# Fitting a minibinder to a Natrinema DUF7344 domain

A binder for this site had to satisfy two kinds of chemistry at once. The helices of the target, a DUF7344 domain-containing protein from Natrinema, offered a patch of phenylalanine, leucine and proline, bordered by acidic side chains and polar loops. Covering such a patch buries hydrophobic surface, but any polar group covered along with it needs a partner to replace the water it loses.

The target sequence, possibly one domain of a longer protein: MRQPHSTHLETDTVFAILSNPTDRSVVRYLCTVRETTVRELARQIATSERNDAPSEAGPTARPAVVTALHHNHLPRLDTHAVVSYDDSADNVTRGANFEEIEAFVEPLEARHVE

The starting minibinder, 86 residues long: MERYRRAIREFLNNRELREALKEEYLRRFPQYAGLSPDRKVLLFLILLMEWMERRGLGPREIYEAIQEYKREHPEEFERAVRSFVR

Predicted structure:
Amino acid sequence: MRQPHSTHLETDTVFAILSNPTDRSVVRYLCTVRETTVRELARQIATSERNDAPSEAGPTARPAVVTALHHNHLPRLDTHAVVSYDDSADNVTRGANFEEIEAFVEPLEARHVE
Amino acid sequence: MERYRRAIREFLNNRELREALKEEYLRRFPQYAGLSPDRKVLLFLILLMEWMERRGLGPREIYEAIQEYKREHPEEFERAVRSFVR
């Protein structure tokens, strides 16, 4: 029995993902949770990008971000197996290639924390 | 967009800067000292992006500026990458 197909993300693919602020935010959030929804991702992305925290009411998921996740970011990340995205279930989990991206998220996050 | 292009050019033409950022990264993450050449190219790109962020440049414009510079000056980019990976 042959091994399953091995996967390896090309350097250009990983850089394109990590340099895209929305894609990077998706990956970063999935480093902290194993499973999420598109609405929760959109909420997390709005919080991160605004860098405003005046109200305890919290941010809401912006419709434009939800649309972009559904139609652009998540399908592309799913194609590369970075996430597993069921377009009918509003469910997002880590994909088989998630660890290849995860290895390089830490330098970027350490810079932002500083 | 002149600030973005200037930052890229500074990174590409300053080996001491690139080596200093590489050393800082590896000191914090020593497990990456043995990266393959392919992954060293990735590290190069990440450090360039980080350099530009340290200059106060926004991430969405950073990506676009790098891709445009690379398309217009591929030999300059490749020379810097080759120097970085060995």
């Amino acid at each position: 029995m042959r091994q399953p197909h091995s996967t390896h993300l090309e350097t250009d693919t990983v850089f394109a993902i990590l340099s895209n602020p929305t894609d990077r935010s998706v990956v970063r959030y999935l480093c902290t949770v194993r499973e999420t929804t598109v609405r929760e991702l959109a909420r997390q992305i709005a919080t991160s990008e605004r860098n405003d925290a005046p109200s305890e009411a919290g941010p809401t998921a912006r419709p434009a971000v939800v649309t972009a996740l559904h139609h652009n970011h998540l399908p592309r990340l799913d194609t590369h197996a970075v996430v597993s995205y069921d377009d009918s279930a509003d469910n997002v989990t880590r994909g088989a290639n998630f660890e290849e991206i995860e290895a390089f998220v830490e330098p970027l996050e350490a810079r932002h924390v500083e | 967009m002149e600030r973005y292009r200037r930052a890229i050019r500074e990174f590409l033409n300053n080996r001491e800067l690139r080596e200093a950022l590489k050393e800082e990264y590896l000191r914090r993450f020593p497990q990456y000292a043995g990266l393959s050449p392919d992954r060293k190219v990735l590290l190069f790109l990440i450090l360039l992006m980080e350099w530009m962020e340290r200059r106060g440049l926004g991430p969405r414009e950073i990506y676009e500026a790098i891709q445009e510079y690379k398309r217009e000056h591929p030999e300059e980019f490749e020379r810097a990458v080759r120097s970085f990976v060995r």

All structures and outcomes here came from computer prediction, not from an assay. At each step a script made one or two replacements in the binder, and the result was compared with the reference, meaning the best design up to then.

## Helices 3 and 4 against the target's helical face

The first step was L45Y+R60T. Binder L45, in helix 3, lay against target F15, while R60, in helix 4, rested on target P21. The pair was predicted to bind far worse and was dropped. Y45 still met F15, and binder I46 picked up target L18, but T60 found no lasting partner. The short threonine or the bulky, more polar tyrosine could have been responsible.

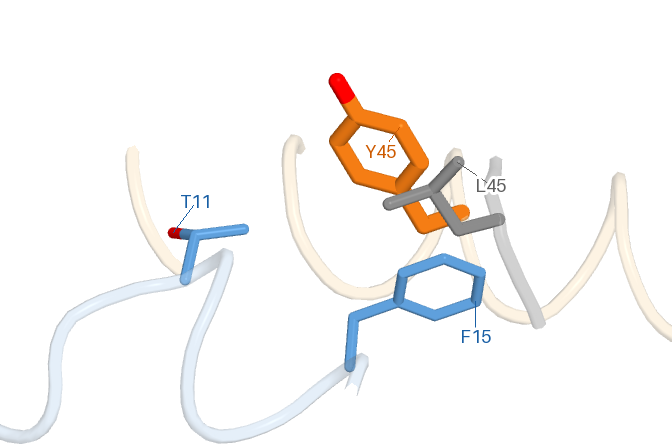
L45Y beside target T11 and F15, with the old side chain in gray, the new one in orange and target residues in blue. The close-ups each come from a single predicted structure, whose polar contacts are dashed; some don't hold up in repeat predictions, and the text doesn't count them.

Next came E50N, at a helix 3 glutamate that leaned on target R111. This design was predicted to bind better, and it became the reference. N50 only grazed target P107 and L108, while binder I46 gained contact with target L18. Those small changes did not fully explain the result, though a neutral amide may be easier than a carboxylate to place beside a hydrophobic patch on an acidic protein.

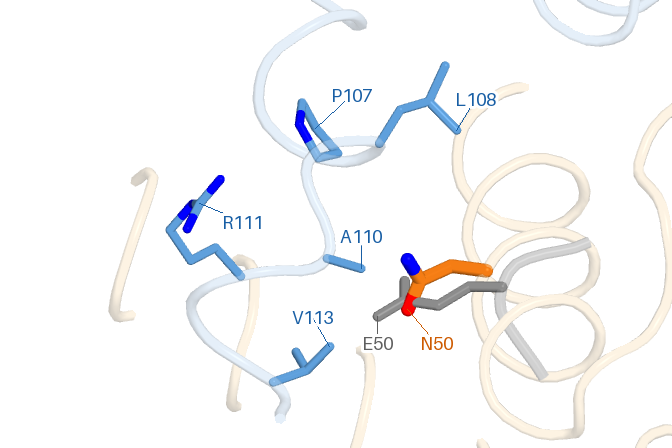
E50N with target P107, L108, A110 and R111.

L43Y+Y63L changed a helix 3 leucine that just brushed target F104 and a helix 4 tyrosine that covered target F15, A16 and S19. Predicted binding was far worse, so neither was kept. The binder could no longer be placed reliably, leaving no new contacts to interpret. Leucine may have covered too little at position 63, or tyrosine may have crowded position 43.

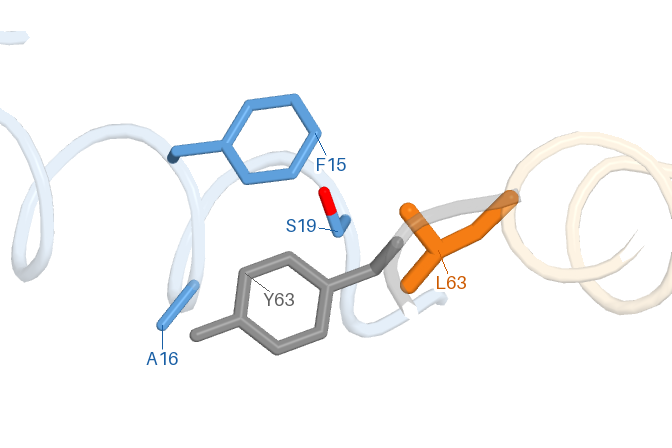
Y63L with target F15, A16 and S19.

## The loop before helix 3 and the rim of the site

In Y32L+D38E, the outgoing loop tyrosine had touched target A103 and hydrogen-bonded to its backbone. D38, early in helix 3, had hydrogen-bonded to target T11 through both side chain and backbone. The combination was predicted to bind better and joined N50 in the reference.

L32 settled against target F104 and P107, and binder Q31 took over the bond to the A103 backbone. The longer E38 kept the backbone bond to T11 and reached target H8, although its charge lay near target E10. Binder L21 and Y25 gained target H112 and A110 respectively, while I46 lost L18. Leucine plausibly suited the nonpolar surface, but the benefit could not be divided between the replacements.

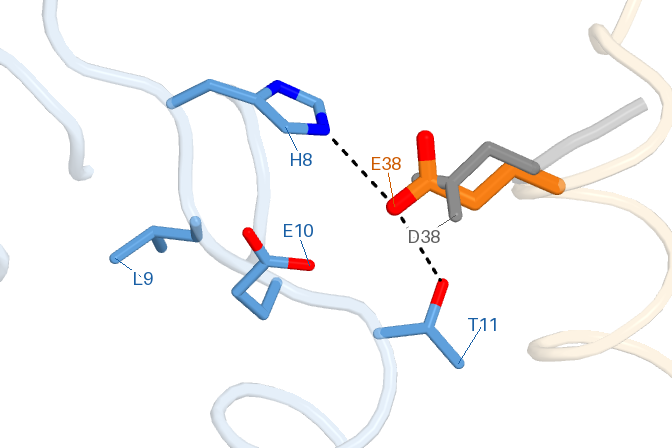
D38E with target H8, L9, E10 and T11.

L32V+R54Y then shortened that leucine on target F104 and P107 and replaced a helix 3 arginine that skimmed target H112. The design was set aside after it was predicted to bind far worse. V32 made no consistent contact. Y54 reached target A110, but binder Y25 and F29 lost it, with Y25 gaining target L108, and L21 left H112. Valine was probably too short for the loop position, though the new ring may also have disturbed its neighbors.

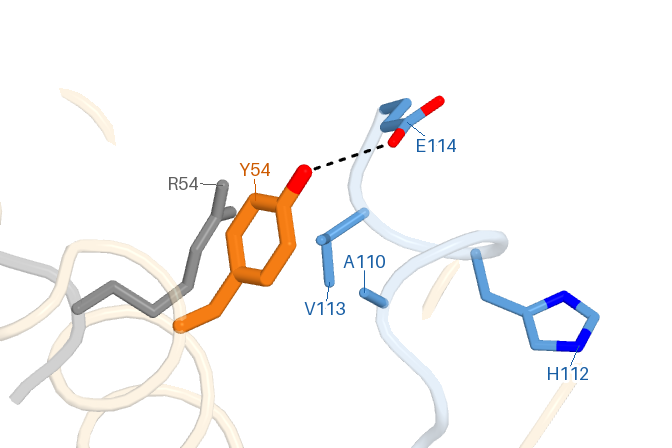
R54Y with target A110, H112, V113 and E114.

The next step, R28L+L43H, involved a helix 2 arginine bonded to the backbone of target R111 and the leucine at the fringe of target F104. It too was predicted to bind far worse. L28, which has no side-chain hydrogen-bond donor, fell out of contact, and H43 remained peripheral. Binder N50 also lost a bond that it made in the reference to the backbone of target L108. Losing the arginine may have loosened this edge, but histidine could equally have upset the binder's own packing.

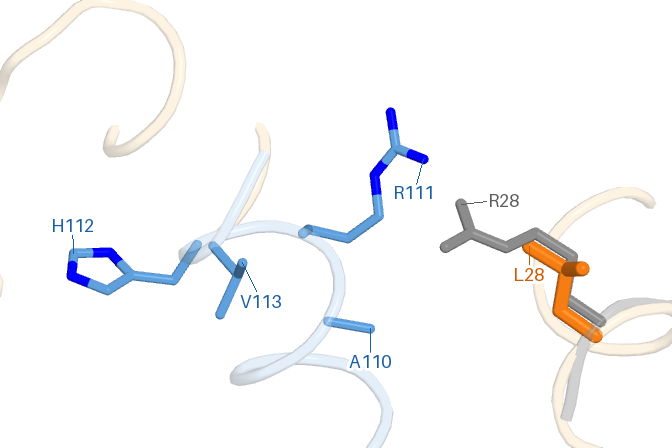
R28L with target A110, R111, H112 and V113.

R28K+M49Q exchanged the same arginine, bonded to the target R111 backbone, along with a helix 3 methionine spanning target F15, S19 and L108. Predicted to bind worse, the pair was discarded. K28 kept the positive charge but held no contact, and Q49 retained only F15. The binder's contacts with target A110 and H112 thinned, although L32 gained target A103. Lysine may have lacked arginine's reach and hydrogen-bonding geometry, while glutamine brought an amide to a largely greasy spot.

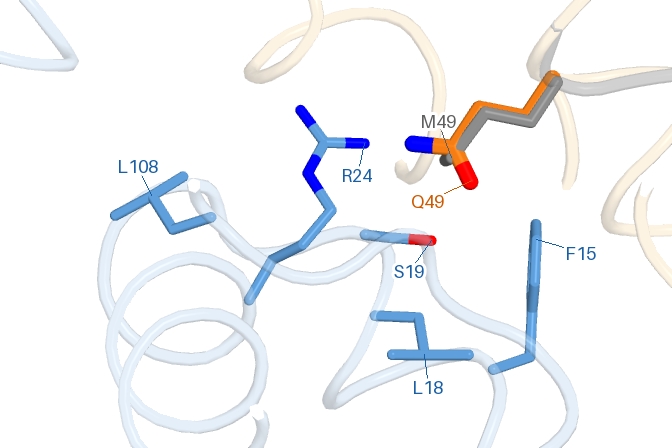
M49Q with target F15, L18, S19, R24 and L108.

E53D removed one methylene from a helix 3 glutamate that formed a salt bridge with target R24. The shorter version was predicted to bind worse, and glutamate stayed. D53 paired with target R111 instead, and binder Q31 gained a bond to target E106, but N50 lost its bond to the L108 backbone and Y25 left A110. Evidently the charge alone was not enough, and reaching R24 may have helped position the helix.

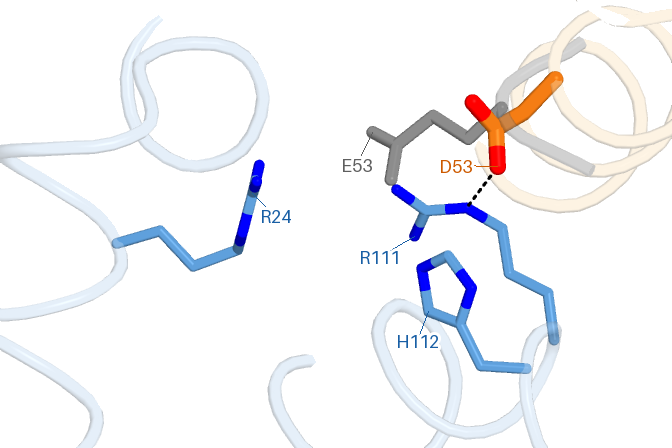
E53D with target R24, R111 and H112.

Y25F+L45I altered a helix 2 tyrosine lying across target P107, A110 and H112, and the leucine on target F15. Predicted binding was about the same, and the reference stood. F25 kept only P107, while I45 stayed on F15. Binder M49 gained target L18 and N50 engaged P107 and L108, whereas Q31 lost A103 and L42 lost F15. The gains and losses may have balanced, with both replacements preserving the nonpolar bulk of the originals.

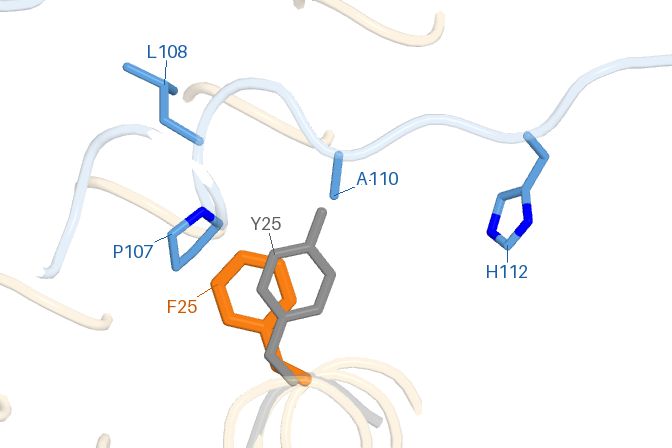
Y25F with target P107, L108, A110 and H112.

## Around target F15 and F104

Binder L42 sat in helix 3 among target T11, V14, F15 and F104. With L42Y, the design was predicted to bind far worse, and the leucine was retained. Y42 touched V14 and F104 and hydrogen-bonded to target E100, but gave up T11 and F15. The binder also moved on the target, losing contacts with E106, A110 and H112. The ring was probably too large for the space, and a new hydrogen bond did not compensate.

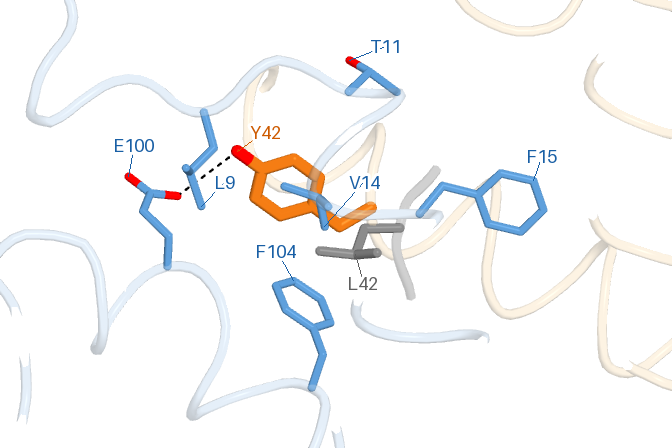
L42Y with target T11, V14, F15, E100 and F104.

F29Y+M49Q added a hydroxyl to the loop phenylalanine resting on target E106, P107 and A110, and again replaced the methionine on target F15, S19 and L108. This step was predicted to bind far worse and was not carried forward. Y29 held only E106. Q49 touched F15 and hydrogen-bonded to S19, but once more lacked L108. Both replacements put polar groups where nonpolar contacts had been, a likely cost, though glutamine was never tested alone.

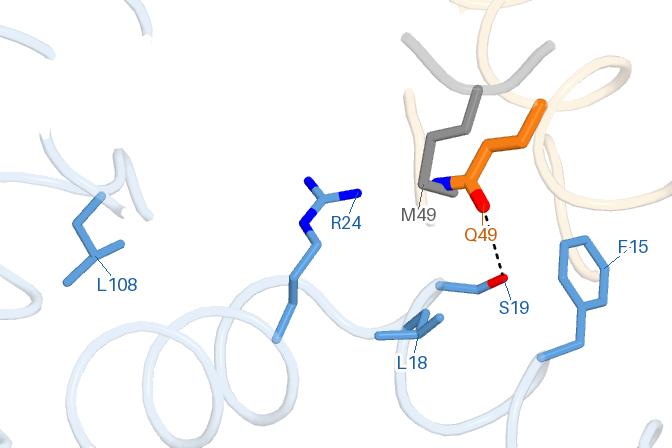
M49Q with target F15, S19 and L108.

Q31F replaced the loop glutamine that touched target A103 and bonded to its backbone. The prediction was for worse binding, so Q31 remained. F31 lay against target A103 and P107 but could not make the hydrogen bond, and binder L32 lost P107 while L21 lost H112. The ring seemed to take over surface that its neighbor had already covered, sacrificing a polar contact to do so.

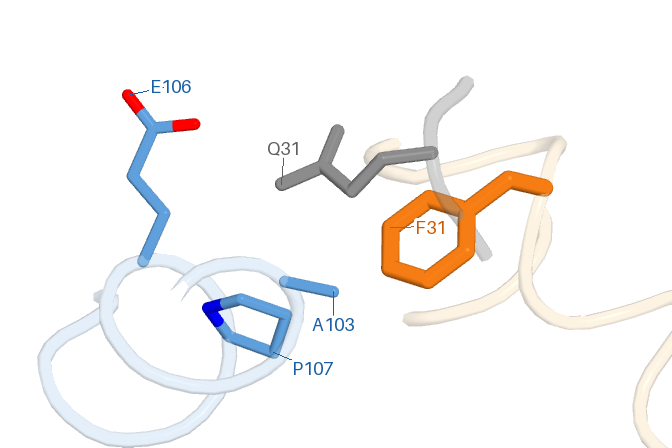
Q31F with target A103, E106 and P107.

Binder R39, in helix 3, hydrogen-bonded to target T11 and the L9 backbone, formed a salt bridge with target E100, and lay along F104. R39V was predicted to bind far worse and was rejected. Valine kept only the F104 contact, and the bonds from binder E38 to target H8 and from Q31 to A103 disappeared too. Arginine's long stem and charged tip apparently served the nonpolar patch and its polar border together.

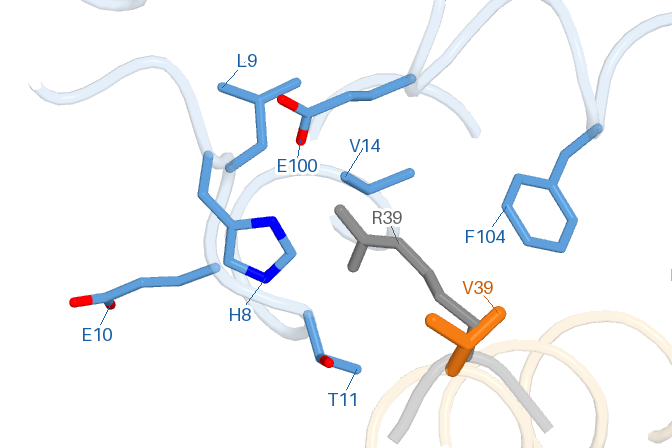
R39V with target L9, T11, E100 and F104.

R39P tried proline in place of the same arginine and its links to target L9, T11, E100 and F104. Again the design was predicted to bind far worse. P39 scarcely reached F104, and contacts with target A103, A110 and H112 were lost elsewhere. Proline can distort a helix, but the similar result with valine suggested that the missing arginine interactions were explanation enough.

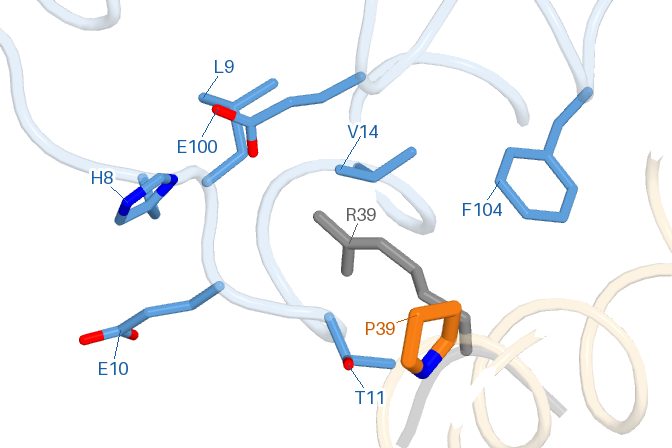
R39P with target L9, T11, E100 and F104.

## Helix 3 and its flanking helices

L21A+I46F trimmed a helix 2 leucine touching target H112 and enlarged a helix 3 isoleucine lying on target F104 and L108. Far worse predicted binding kept both out of the reference. A21 lost contact, while F46 added target F15 and L18 to the isoleucine's partners. Binder N50 and E53 gained target R111 and H112 respectively, but Q31 left A103 and Y25 left A110. The ring may have wedged the surfaces apart, or alanine may have left helix 2 poorly supported.

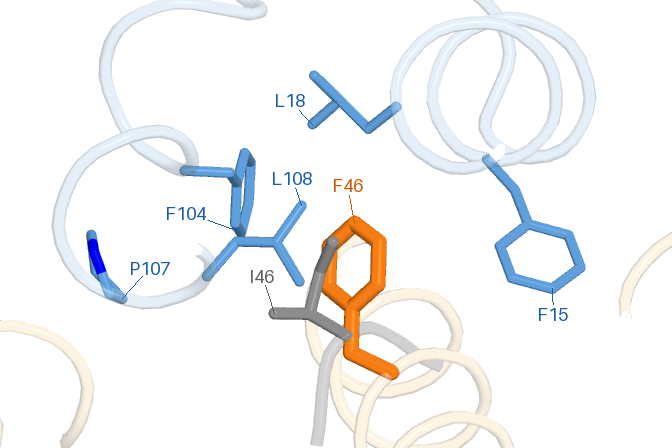
I46F with target F15, L18, F104 and L108.

L42A+L45K changed two helix 3 leucines, the first nestled among target T11, V14, F15 and F104 and the second against F15. The pair was predicted to bind far worse and was abandoned. No dependable binding arrangement emerged. Alanine probably left a cavity, and lysine brought a charge toward the hydrophobic patch. Together with L42Y, this suggested that position 42 needed a side chain of about leucine's size.

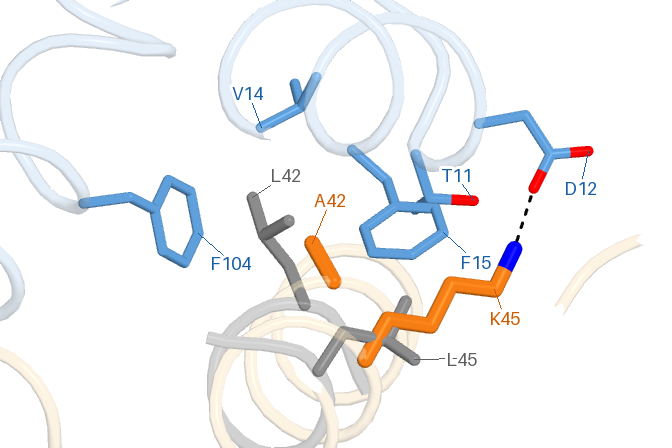
L42A+L45K with target T11, V14, F15 and F104.

L21Q+I46S put polar residues in place of the leucine on target H112 and the isoleucine on target F104 and L108. This design, also predicted to bind far worse, left the reference unchanged. Q21 had no stable partner and S46 kept only L108, while contacts with target A103, E106 and A110 fell away. Serine likely underfilled the space. Since both changes at position 46 came with a change at 21, however, neither position could be blamed alone.

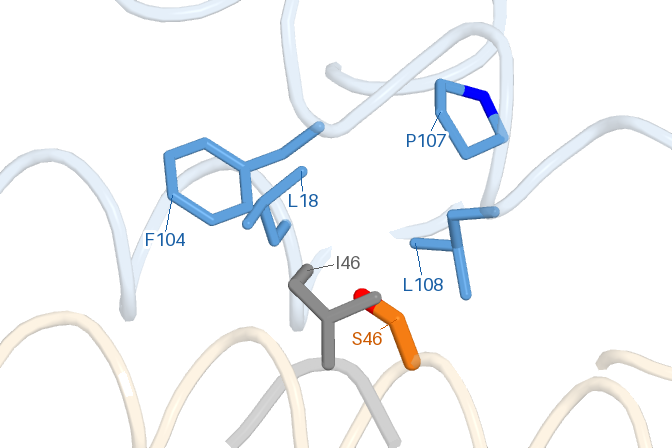
I46S with target L18, F104, P107 and L108.

M49L+I66V replaced the methionine across target F15, S19 and L108 and a helix 4 isoleucine on F15. The result was predicted to bind better, making it the new reference. L49 and V66 kept the same partners as their predecessors. Binder P59 gained target S19, while R39 lost its bond to T11 and L42 lost F15. The contacts offered no clear explanation. Leucine, nonpolar like methionine but less flexible, may have fitted more neatly, or the smaller valine may have let helix 4 settle.

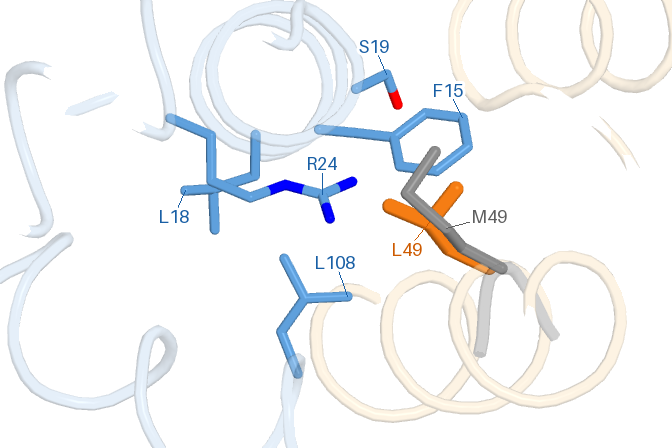
M49L with target F15, L18, S19 and L108.

## What this target asked of a binder

The best design overall carried Y32L+D38E+M49L+E50N+I66V. It was predicted to bind far better than the starting design, with a confidently modelled interface.

Its sequence: MERYRRAIREFLNNRELREALKEEYLRRFPQLAGLSPERKVLLFLILLLNWMERRGLGPREIYEAVQEYKREHPEEFERAVRSFVR

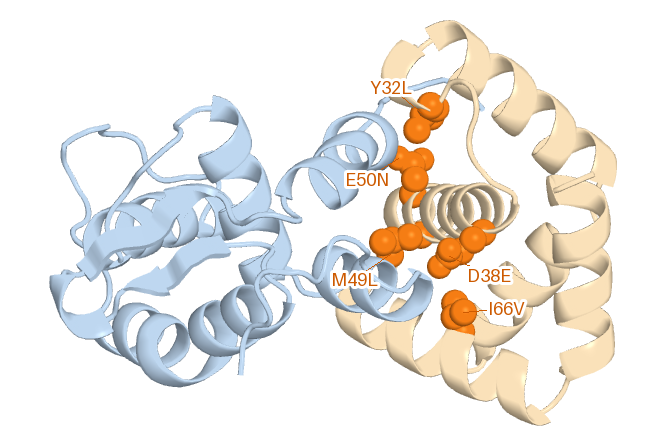
The whole final complex, with the target in pale blue, the binder in pale orange and side chains that differ from the start as orange spheres.

The predictions favored medium-sized aliphatic side chains over target F15, F104 and L108, supplied by binder L42, L45, I46 and L49, with L32 reaching F104 and P107 from the loop. Around them, the aromatic rings of binder Y25 and F29 covered target P107, while Y63 and V66 closed over F15. Conservative changes at positions 25 and 45 were tolerated together.

At the border, the predictions favored polar side chains with the right reach. Single replacements supported binder R39 for target E100 and the L9 backbone, E53 for target R24, Q31 for the A103 backbone, and neutral N50, which ended up bonded to the backbone of target L108 and A110. Evidence for binder R28 at the R111 backbone and E38 at H8 and T11 came only from paired changes.

The predictions argued against larger rings, very small residues and polar groups at the central hydrophobic positions, although much of that evidence was also paired. They likewise argued against giving up R39 or Q31 for nonpolar residues, or shortening E53. An extra contact was no guarantee of better predicted binding when it disturbed the contacts around it.